Student: What stands out at the binding site of this bacterial DUF4186 domain-containing protein?

Tutor: A phenylalanine on one of its helices, which our 66-residue minibinder surrounds with side chains from its own second and third helices.

Student: Here are the sequences.

Target: MRTADHRSPNLDEIDRLFERLAASPFRSRFRLGPGERDYLAKKGRSTVSDHAADFVARRLAPSKPRNDGKQTPFRGHPVFIAQHATATCCRGCLAKWHGLQPGRPLEDFEQKRIVAAIMRWLESQQRPPPAEREN

Starting binder: QETLKEFADRVAKNGGKKEKAELYERLKEADEKGEVSAEEAAEIVKLLMSEKFSKAINEYYGIEEY

Computed backbone of the complex, before any changes:
């Protein structure tokens, strides 16, 4: 018998987040464009993950980020699109969707959870439906 | 009494940078209230992702290009 109390909090929390995102007509509509998809393929997962961590630390983590954290562009980097899709695009969205209240800096483990959500969404964009897959 | 759809259409035709940024905020609010259809969301997200809208929103918030 599996014990739910010992499951990884990251996996459970991210699974629940993605269930909620799938139910949102808005959040579920975002897709990587061709340029962002190409960038992700060329730079690779590890490099893009490092970029995501940097964006989160600089633009979201401060206790009072500029424009209340509304600093995530809509284009130019695959992480930006992922942030809109996962509701990690501003401090208000972090409060509403991730339970991360404003008015204090984000802790390291919180930043890592945000990056994990971003990277999970990006990975889902790399696996096209089986009918569209080509070798 | 302008609907989200009517606001989106007006902003797409005649809106400045501020109104384009406001469209994003209104879509977020409507989505959180369960007041946006899948068709509305698809249309507005397409606008937000367009080069014209995304550039205008970046300029409104002073967002640095990466």
């Amino acid at each position: 018998m599996r014990t739910a109390d010992h499951r990884s909090p990251n996996l459970d929390e991210i699974d629940r987040l993605f269930e909620r995102l799938a139910a949102s007509p808005f959040r579920s509509r975002f897709r990587l464009g061709p340029g962002e998809r190409d960038y992700l393929a060329k730079k690779g997962r590890s490099t893009v993950s490092d970029h995501a961590a940097d964006f989160v630390a600089r633009r979201l983590a401060p206790s009072k980020p500029r424009n209340d954290g509304k600093q995530t562009p809509f284009r130019g980097h695959p992480v930006f699109i992922a942030q809109h899709a996962t509701a990690t695009c501003c401090r208000g969205c972090l409060a509403k969707w991730h339970g991360l209240q404003p008015g204090r800096p984000l802790e390291d483990f919180e930043q890592k959870r945000i990056v994990a959500a971003i990277m999970r969404w990006l990975e889902s964009q790399q696996r096209p439906p089986p009918a569209e897959r080509e070798n | 009494q302008e609907t989200l759809k009517e606001f989106a259409d007006r902003v797409a035709k005649n809106g400045g940078k501020k109104e384009k940024a406001e469209l994003y905020e209104r879509l977020k609010e409507a989505d959180e209230k369960g007041e946006v259809s899948a068709e509305e969301a698809a249309e507005i997200v397409k606008l937000l992702m367009s080069e014209k809208f995304s550039k205008a929103i970046n300029e409104y918030y002073g967002i640095e290009e990466y």

Where do the effects of mutating the binder come from?

Tutor: Every structure and outcome is computed, not measured. That phenylalanine is target Phe26, and each design is compared with the running best, initially the starting binder.

Student: Is binding preserved in the p.Asp31Ser + p.Met49Asp design?

Tutor: No, it's predicted to be reduced. Binder Asp31, in helix 2, hydrogen-bonds to target Ser24 and the Phe26 backbone; serine here only rests against Phe26. Binder Met49, in helix 3, lies against target Phe30, Phe74, Arg75 and Ile81. Aspartate forms a salt bridge with Arg75 but abandons the hydrophobic residues. Either mutation could be responsible.

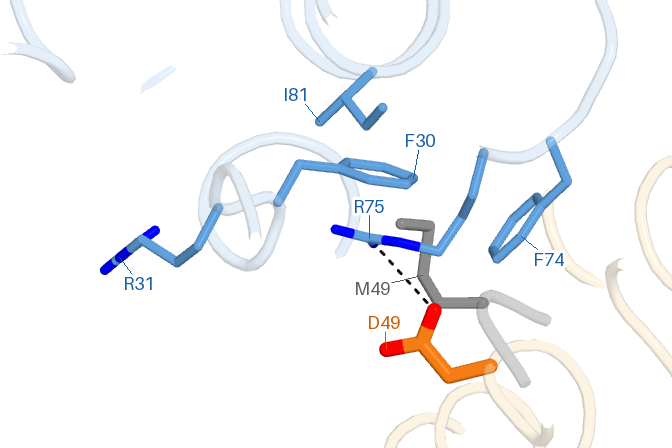
The p.Met49Asp site with target Phe30, Phe74, Arg75 and Ile81, showing the old side chain in gray, the new in orange and target residues in blue. In every panel, a dashed line is a polar contact in that particular model; the text goes by what most predictions agree on, which may be fewer bonds.

Student: Is p.Asp31Gln a gain-of-affinity substitution?

Tutor: No, it sharply reduces predicted affinity. Glutamine keeps the hydrogen bond to target Ser24 and touches Pro25 and Phe26, but loses the bond to the Phe26 backbone. A longer, uncharged side chain may suit this spot poorly.

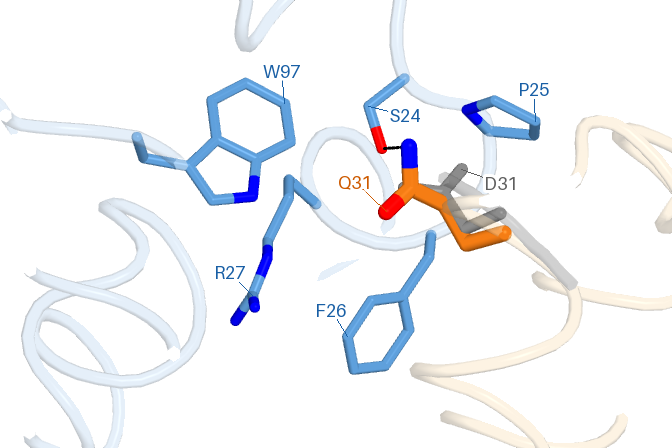
The p.Asp31Gln mutation beside target Ser24, Pro25 and Phe26.

Student: Explain what p.Glu25Ala does to binding.

Tutor: It impairs modelled binding. Binder Glu25, in helix 2, lies along target Lys70 and pairs with its charge. Alanine is short and neutral and makes no lasting contact, which probably accounts for the loss.

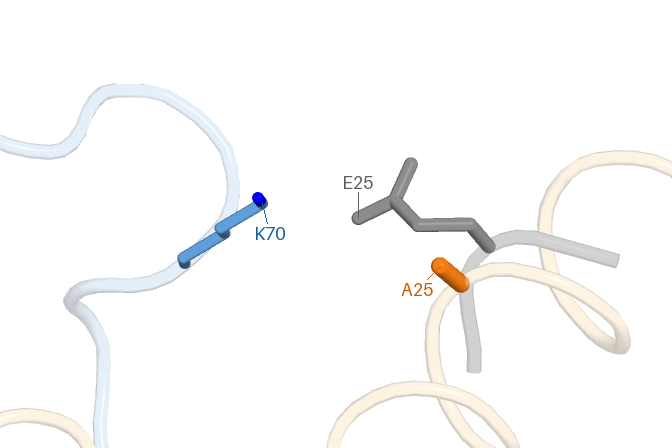
The p.Glu25Ala mutation with target Lys70.

Student: How's binding affected by p.Asp31Leu?

Tutor: Very negatively, in the prediction. No reliable bound arrangement emerges, so the new contacts are unknown. Leucine is roughly aspartate's shape, but lacks its charge and the oxygens that bond to target Ser24 and Phe26.

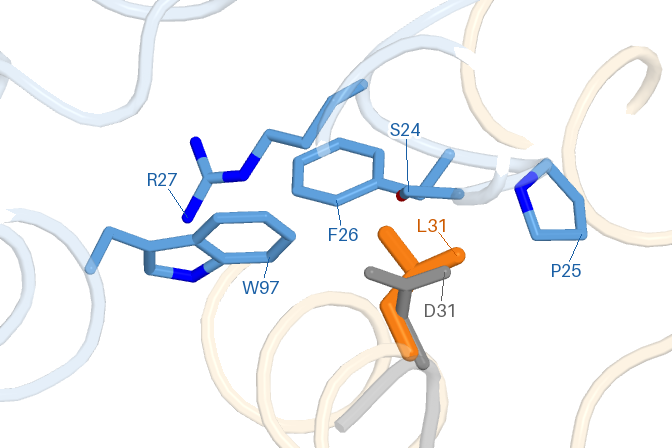
The p.Asp31Leu variant laid onto the earlier design's pose, near target Ser24, Phe26 and Arg27.

Student: Does binding survive in the p.Leu48Pro design?

Tutor: No, it's predicted to fall steeply, and again the binder can't be placed with confidence. Binder Leu48 sits in helix 3 against target Phe74. Proline lacks the backbone hydrogen a helix needs, so it may distort the helix as well as remove that hydrophobic contact.

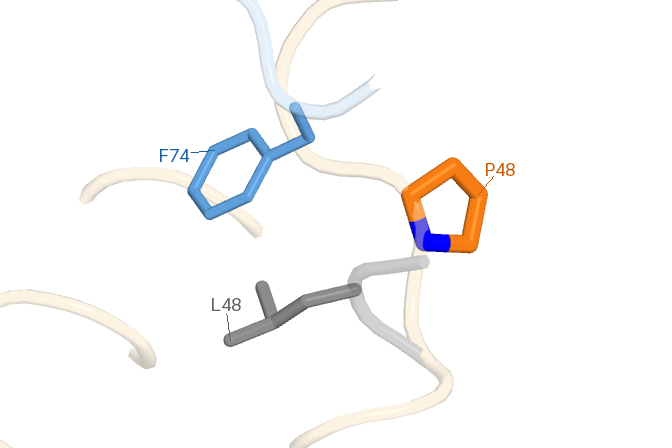
The p.Leu48Pro variant laid onto the earlier design's pose, with target Phe74.

Student: Does p.Lys20Met gain affinity?

Tutor: Yes, predicted affinity improves, and this becomes the running best. Neither lysine nor methionine at this helix 2 position touches the target consistently, and binder Glu25 loses its packing against target Lys70 while keeping the salt bridge. The contacts don't explain the gain.

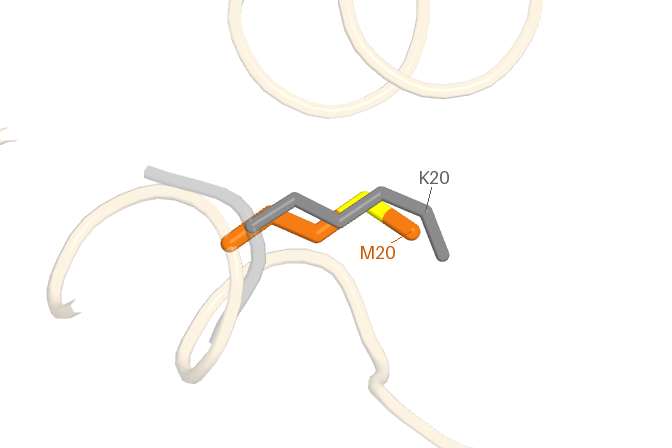
The p.Lys20Met mutation, with no target residue close enough to be drawn.

Student: Explain what p.Lys28Tyr + p.Tyr61Ile does.

Tutor: It severely impairs computed binding. Binder Lys28, in helix 2, rests on target Phe26. Tyrosine reaches further, to target Phe74, Cys89 and Cys93 among others, and hydrogen-bonds to His84, while binder Tyr24 loses its own bond to that histidine. In helix 4, binder Tyr61 packs against target Asn67 and Lys70, its backbone bonding to Arg66, Asn67 and Gln71. Isoleucine keeps only the Arg66 bond and shifts toward Gln71 and Pro73.

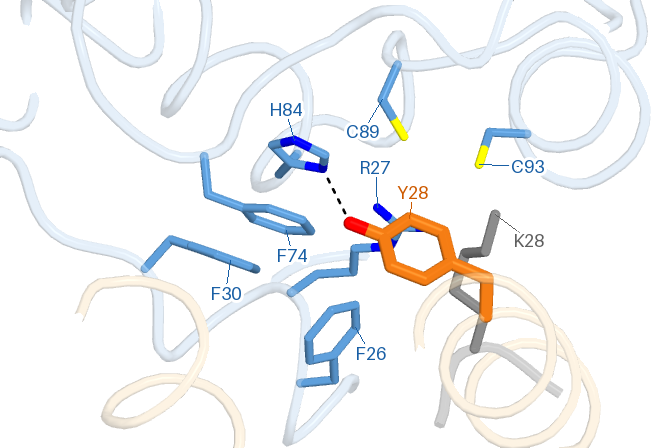
The p.Lys28Tyr site in the paired design, with target Phe26, Phe74, His84, Cys89 and Cys93.

Student: How's binding affected by p.Lys28Tyr alone?

Tutor: Negatively, though the predicted loss is smaller. Tyrosine again takes target His84 from binder Tyr24, and binder Asp31 loses its bond to the target Phe26 backbone. The new ring seems to displace existing interactions. The comparison also suggests that p.Tyr61Ile adds harm of its own.

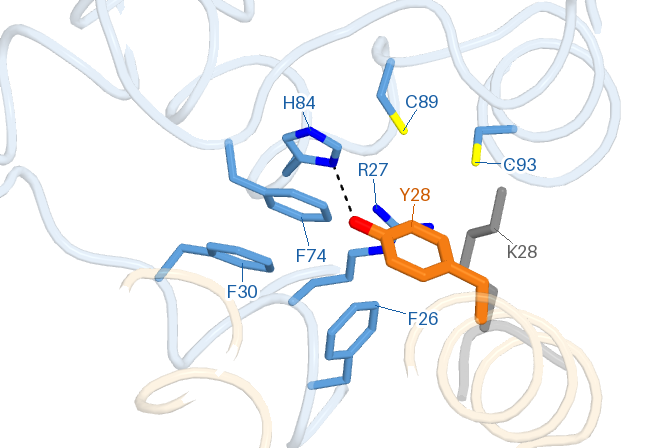
The p.Lys28Tyr mutation alone, with target Phe26, Phe74 and His84.

Student: Is binding preserved with p.Gly62Tyr?

Tutor: No, it's expected to weaken. Binder Gly62, in the loop after helix 4, makes a backbone hydrogen bond to target Arg66. Tyrosine loses it and only grazes target Arg59 and Pro73, and binder Tyr61 lets go of Arg66 too. The bulky ring may shift the loop.

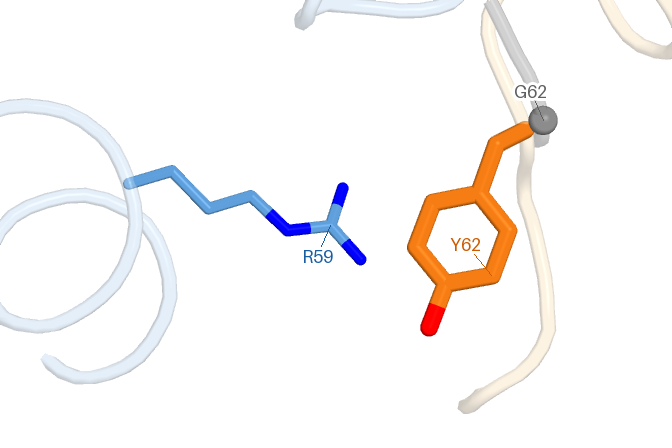
The p.Gly62Tyr mutation near target Arg59, with the old binder laid onto the new pose.

Student: Is p.Glu25Asp a gain-of-affinity substitution?

Tutor: No, modelled affinity drops greatly. The salt bridge with target Lys70 survives, but binder Tyr61 loses its backbone bonds to target Arg66 and Gln71 and its packing against Asn67. Perhaps the shorter acid reaches Lys70 only at the expense of the neighbouring fit.

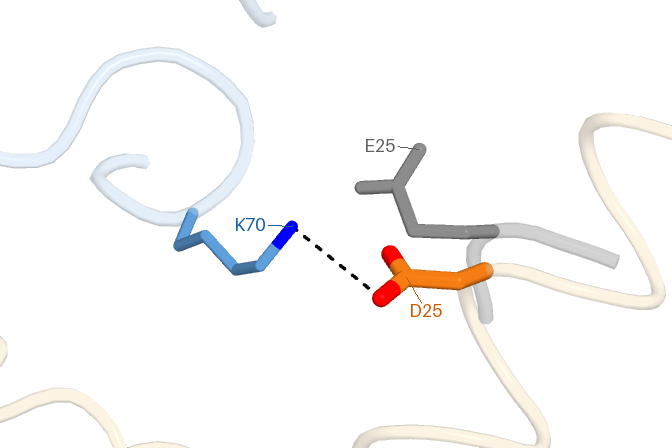
The p.Glu25Asp mutation beside target Lys70.

Student: Explain what p.Val36Tyr does to binding.

Tutor: It badly impairs predicted binding. Binder Val36, in the loop between helices 2 and 3, just brushes target Pro25. Tyrosine presses against Pro25 and Phe26 and bonds to the Phe26 backbone. However, binder Asp31 loses that same bond, Lys28 leaves the ring, and Met49 loses its backbone bond to target Arg75. The site may already be too full for tyrosine.

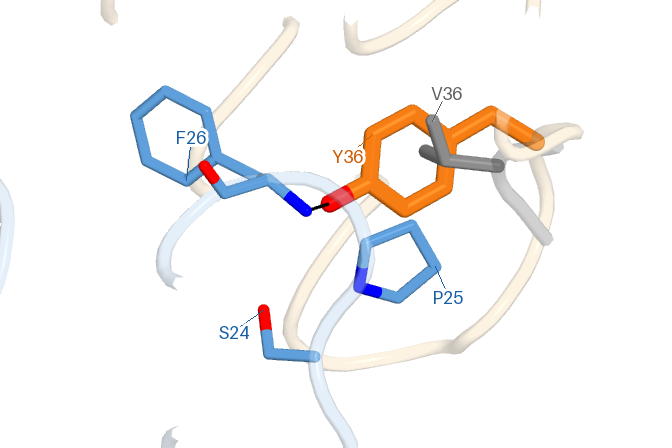
The p.Val36Tyr mutation with target Ser24, Pro25 and Phe26.

Student: How's binding affected by p.Asp31Ser on its own?

Tutor: Very negatively, according to the prediction. This time serine keeps the hydrogen bonds to target Ser24 and Phe26. Yet binder Lys28 ends up near the like-charged target Arg27, and the binder's Glu25 salt bridge, Leu48 packing and Met49 backbone bond disappear. Serine, glutamine and leucine all remove a negative charge, so that may be what matters here.

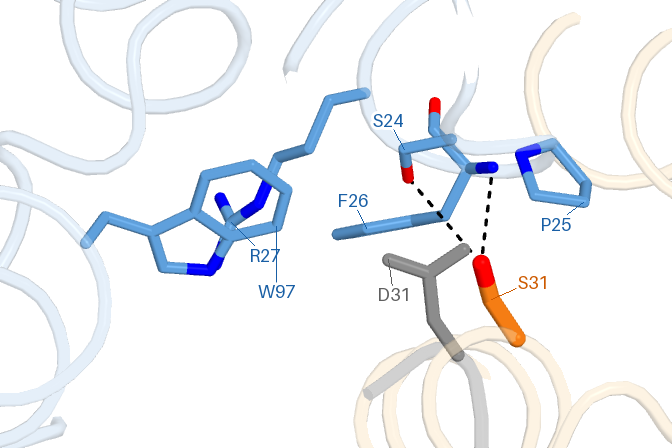
The p.Asp31Ser mutation with target Ser24, Phe26 and Arg27.

Student: Does the p.Glu25Ile + p.Tyr61Gln design preserve binding?

Tutor: No, it's predicted to be much reduced. Isoleucine touches target Lys70 but can't pair with its charge. Glutamine also touches Lys70, but the backbone bonds to target Arg66, Asn67 and Gln71 are gone. Both mutations plausibly loosen the hold on this target loop, though their shares can't be separated.

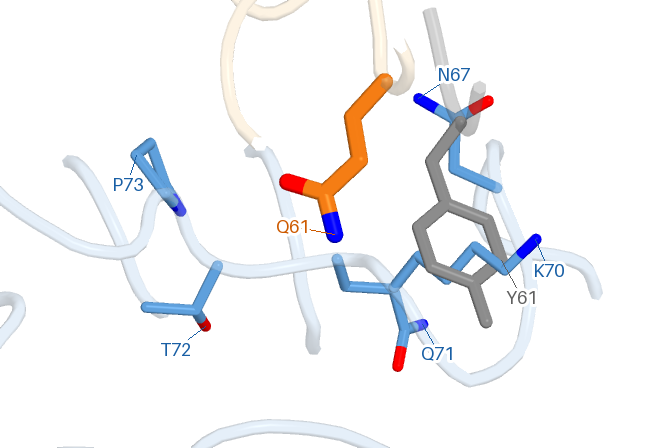
The p.Tyr61Gln site with target Asn67, Lys70 and Gln71.

Student: Does p.Tyr24Phe + p.Ala41Lys gain affinity?

Tutor: No, computed affinity falls heavily, with no trustworthy pose to inspect. Binder Tyr24, in helix 2, packs against target Phe74 and His84 and hydrogen-bonds to the histidine; phenylalanine lacks the hydroxyl for that. Binder Ala41, in helix 3, sits against target Pro25, where lysine may be too large. Either could be the cause.

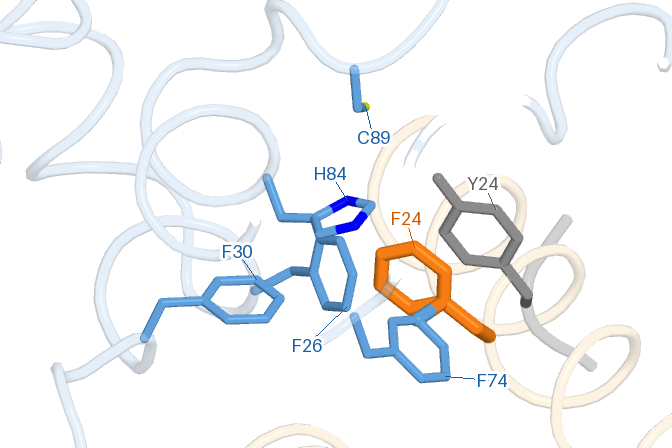
The p.Tyr24Phe site with target Phe26, Phe74 and His84.

Student: Explain what p.Asp9Glu + p.Gly62Asp does.

Tutor: It enhances predicted binding and becomes the running best. Binder Asp62 keeps glycine's backbone bond to target Arg66 and adds a salt bridge with it. Binder Glu64 gains a backbone bond to target Arg59, though binder Asp31 loses its bond to the target Phe26 backbone. Position 9, in helix 1, makes no steady contact before or after. The new charge pair is a plausible explanation, but neither mutation is tested alone.

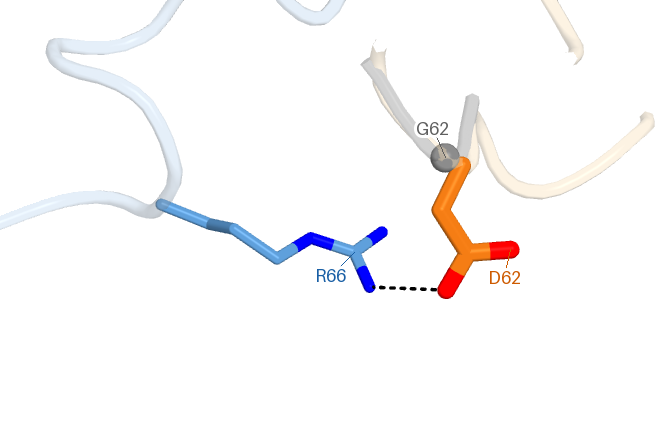
The p.Gly62Asp site with target Arg66.

Student: How's binding affected by p.Ile57Thr + p.Asn58Asp?

Tutor: Very negatively, in the model. Both are in helix 4. Binder Ile57 packs against target Phe74, which the smaller, more polar threonine only skims. Position 58 hardly meets target Pro73 as either residue. Binder Met49 also comes away from target Phe74 and Arg75, and the binder's Glu25 salt bridge breaks. Thinner hydrophobic cover of Phe74 may be the reason, though the mutations aren't separated.

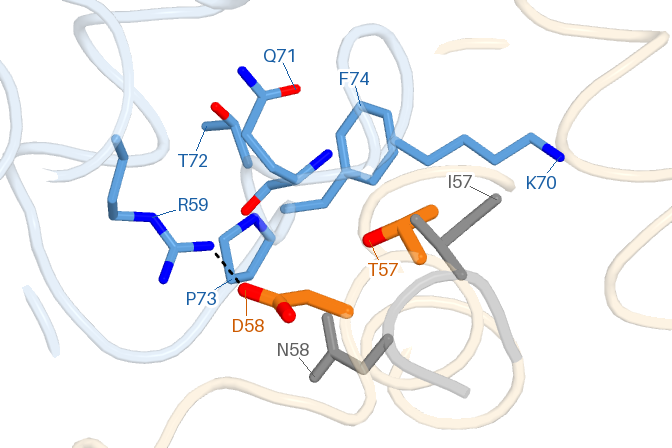
The p.Ile57Thr + p.Asn58Asp mutations near target Thr72, Pro73 and Phe74.

Student: Which design is best overall?

Tutor: The one carrying p.Asp9Glu + p.Lys20Met + p.Gly62Asp. It's predicted to bind far better than the starting binder, with a confidently modelled interface.

Its sequence is: QETLKEFAERVAKNGGKKEMAELYERLKEADEKGEVSAEEAAEIVKLLMSEKFSKAINEYYDIEEY

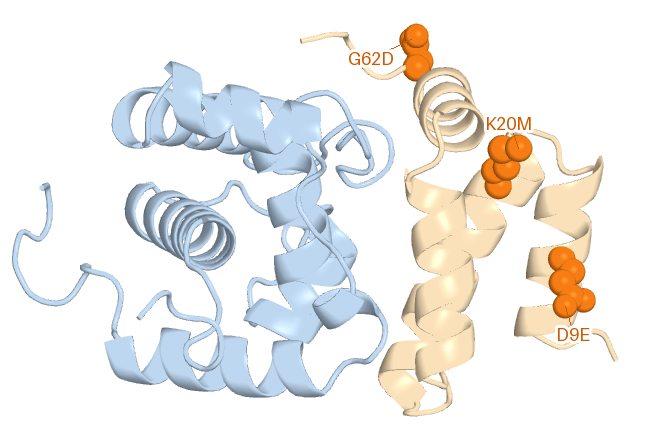
The whole final complex, with the target pale blue, the binder pale orange and the side chains that differ from the start as orange spheres.

Student: So what does this target want from a binder?

Tutor: The predictions favor close, largely hydrophobic packing around target Phe26 and Phe74: a small Ala41 and Val45 by the former, and Leu48, Met49 and Ile57 by the latter. Binder Tyr24 touches both and offers its hydroxyl to target His84. Some of these roles rest on contacts or paired mutations alone.

Around that core, they favor well-placed acids: binder Asp31 by target Ser24, full-length Glu25 for target Lys70, and probably Asp62 for target Arg66. Binder Tyr61 is worth keeping against the target's Asn67–Gln71 stretch, and methionine is preferred to lysine at binder position 20, for unclear reasons.

They disfavor neutral replacements for binder Asp31, shortening Glu25, proline at 48, and tyrosine at 28, 36 or 62, where new contacts come at the cost of existing ones.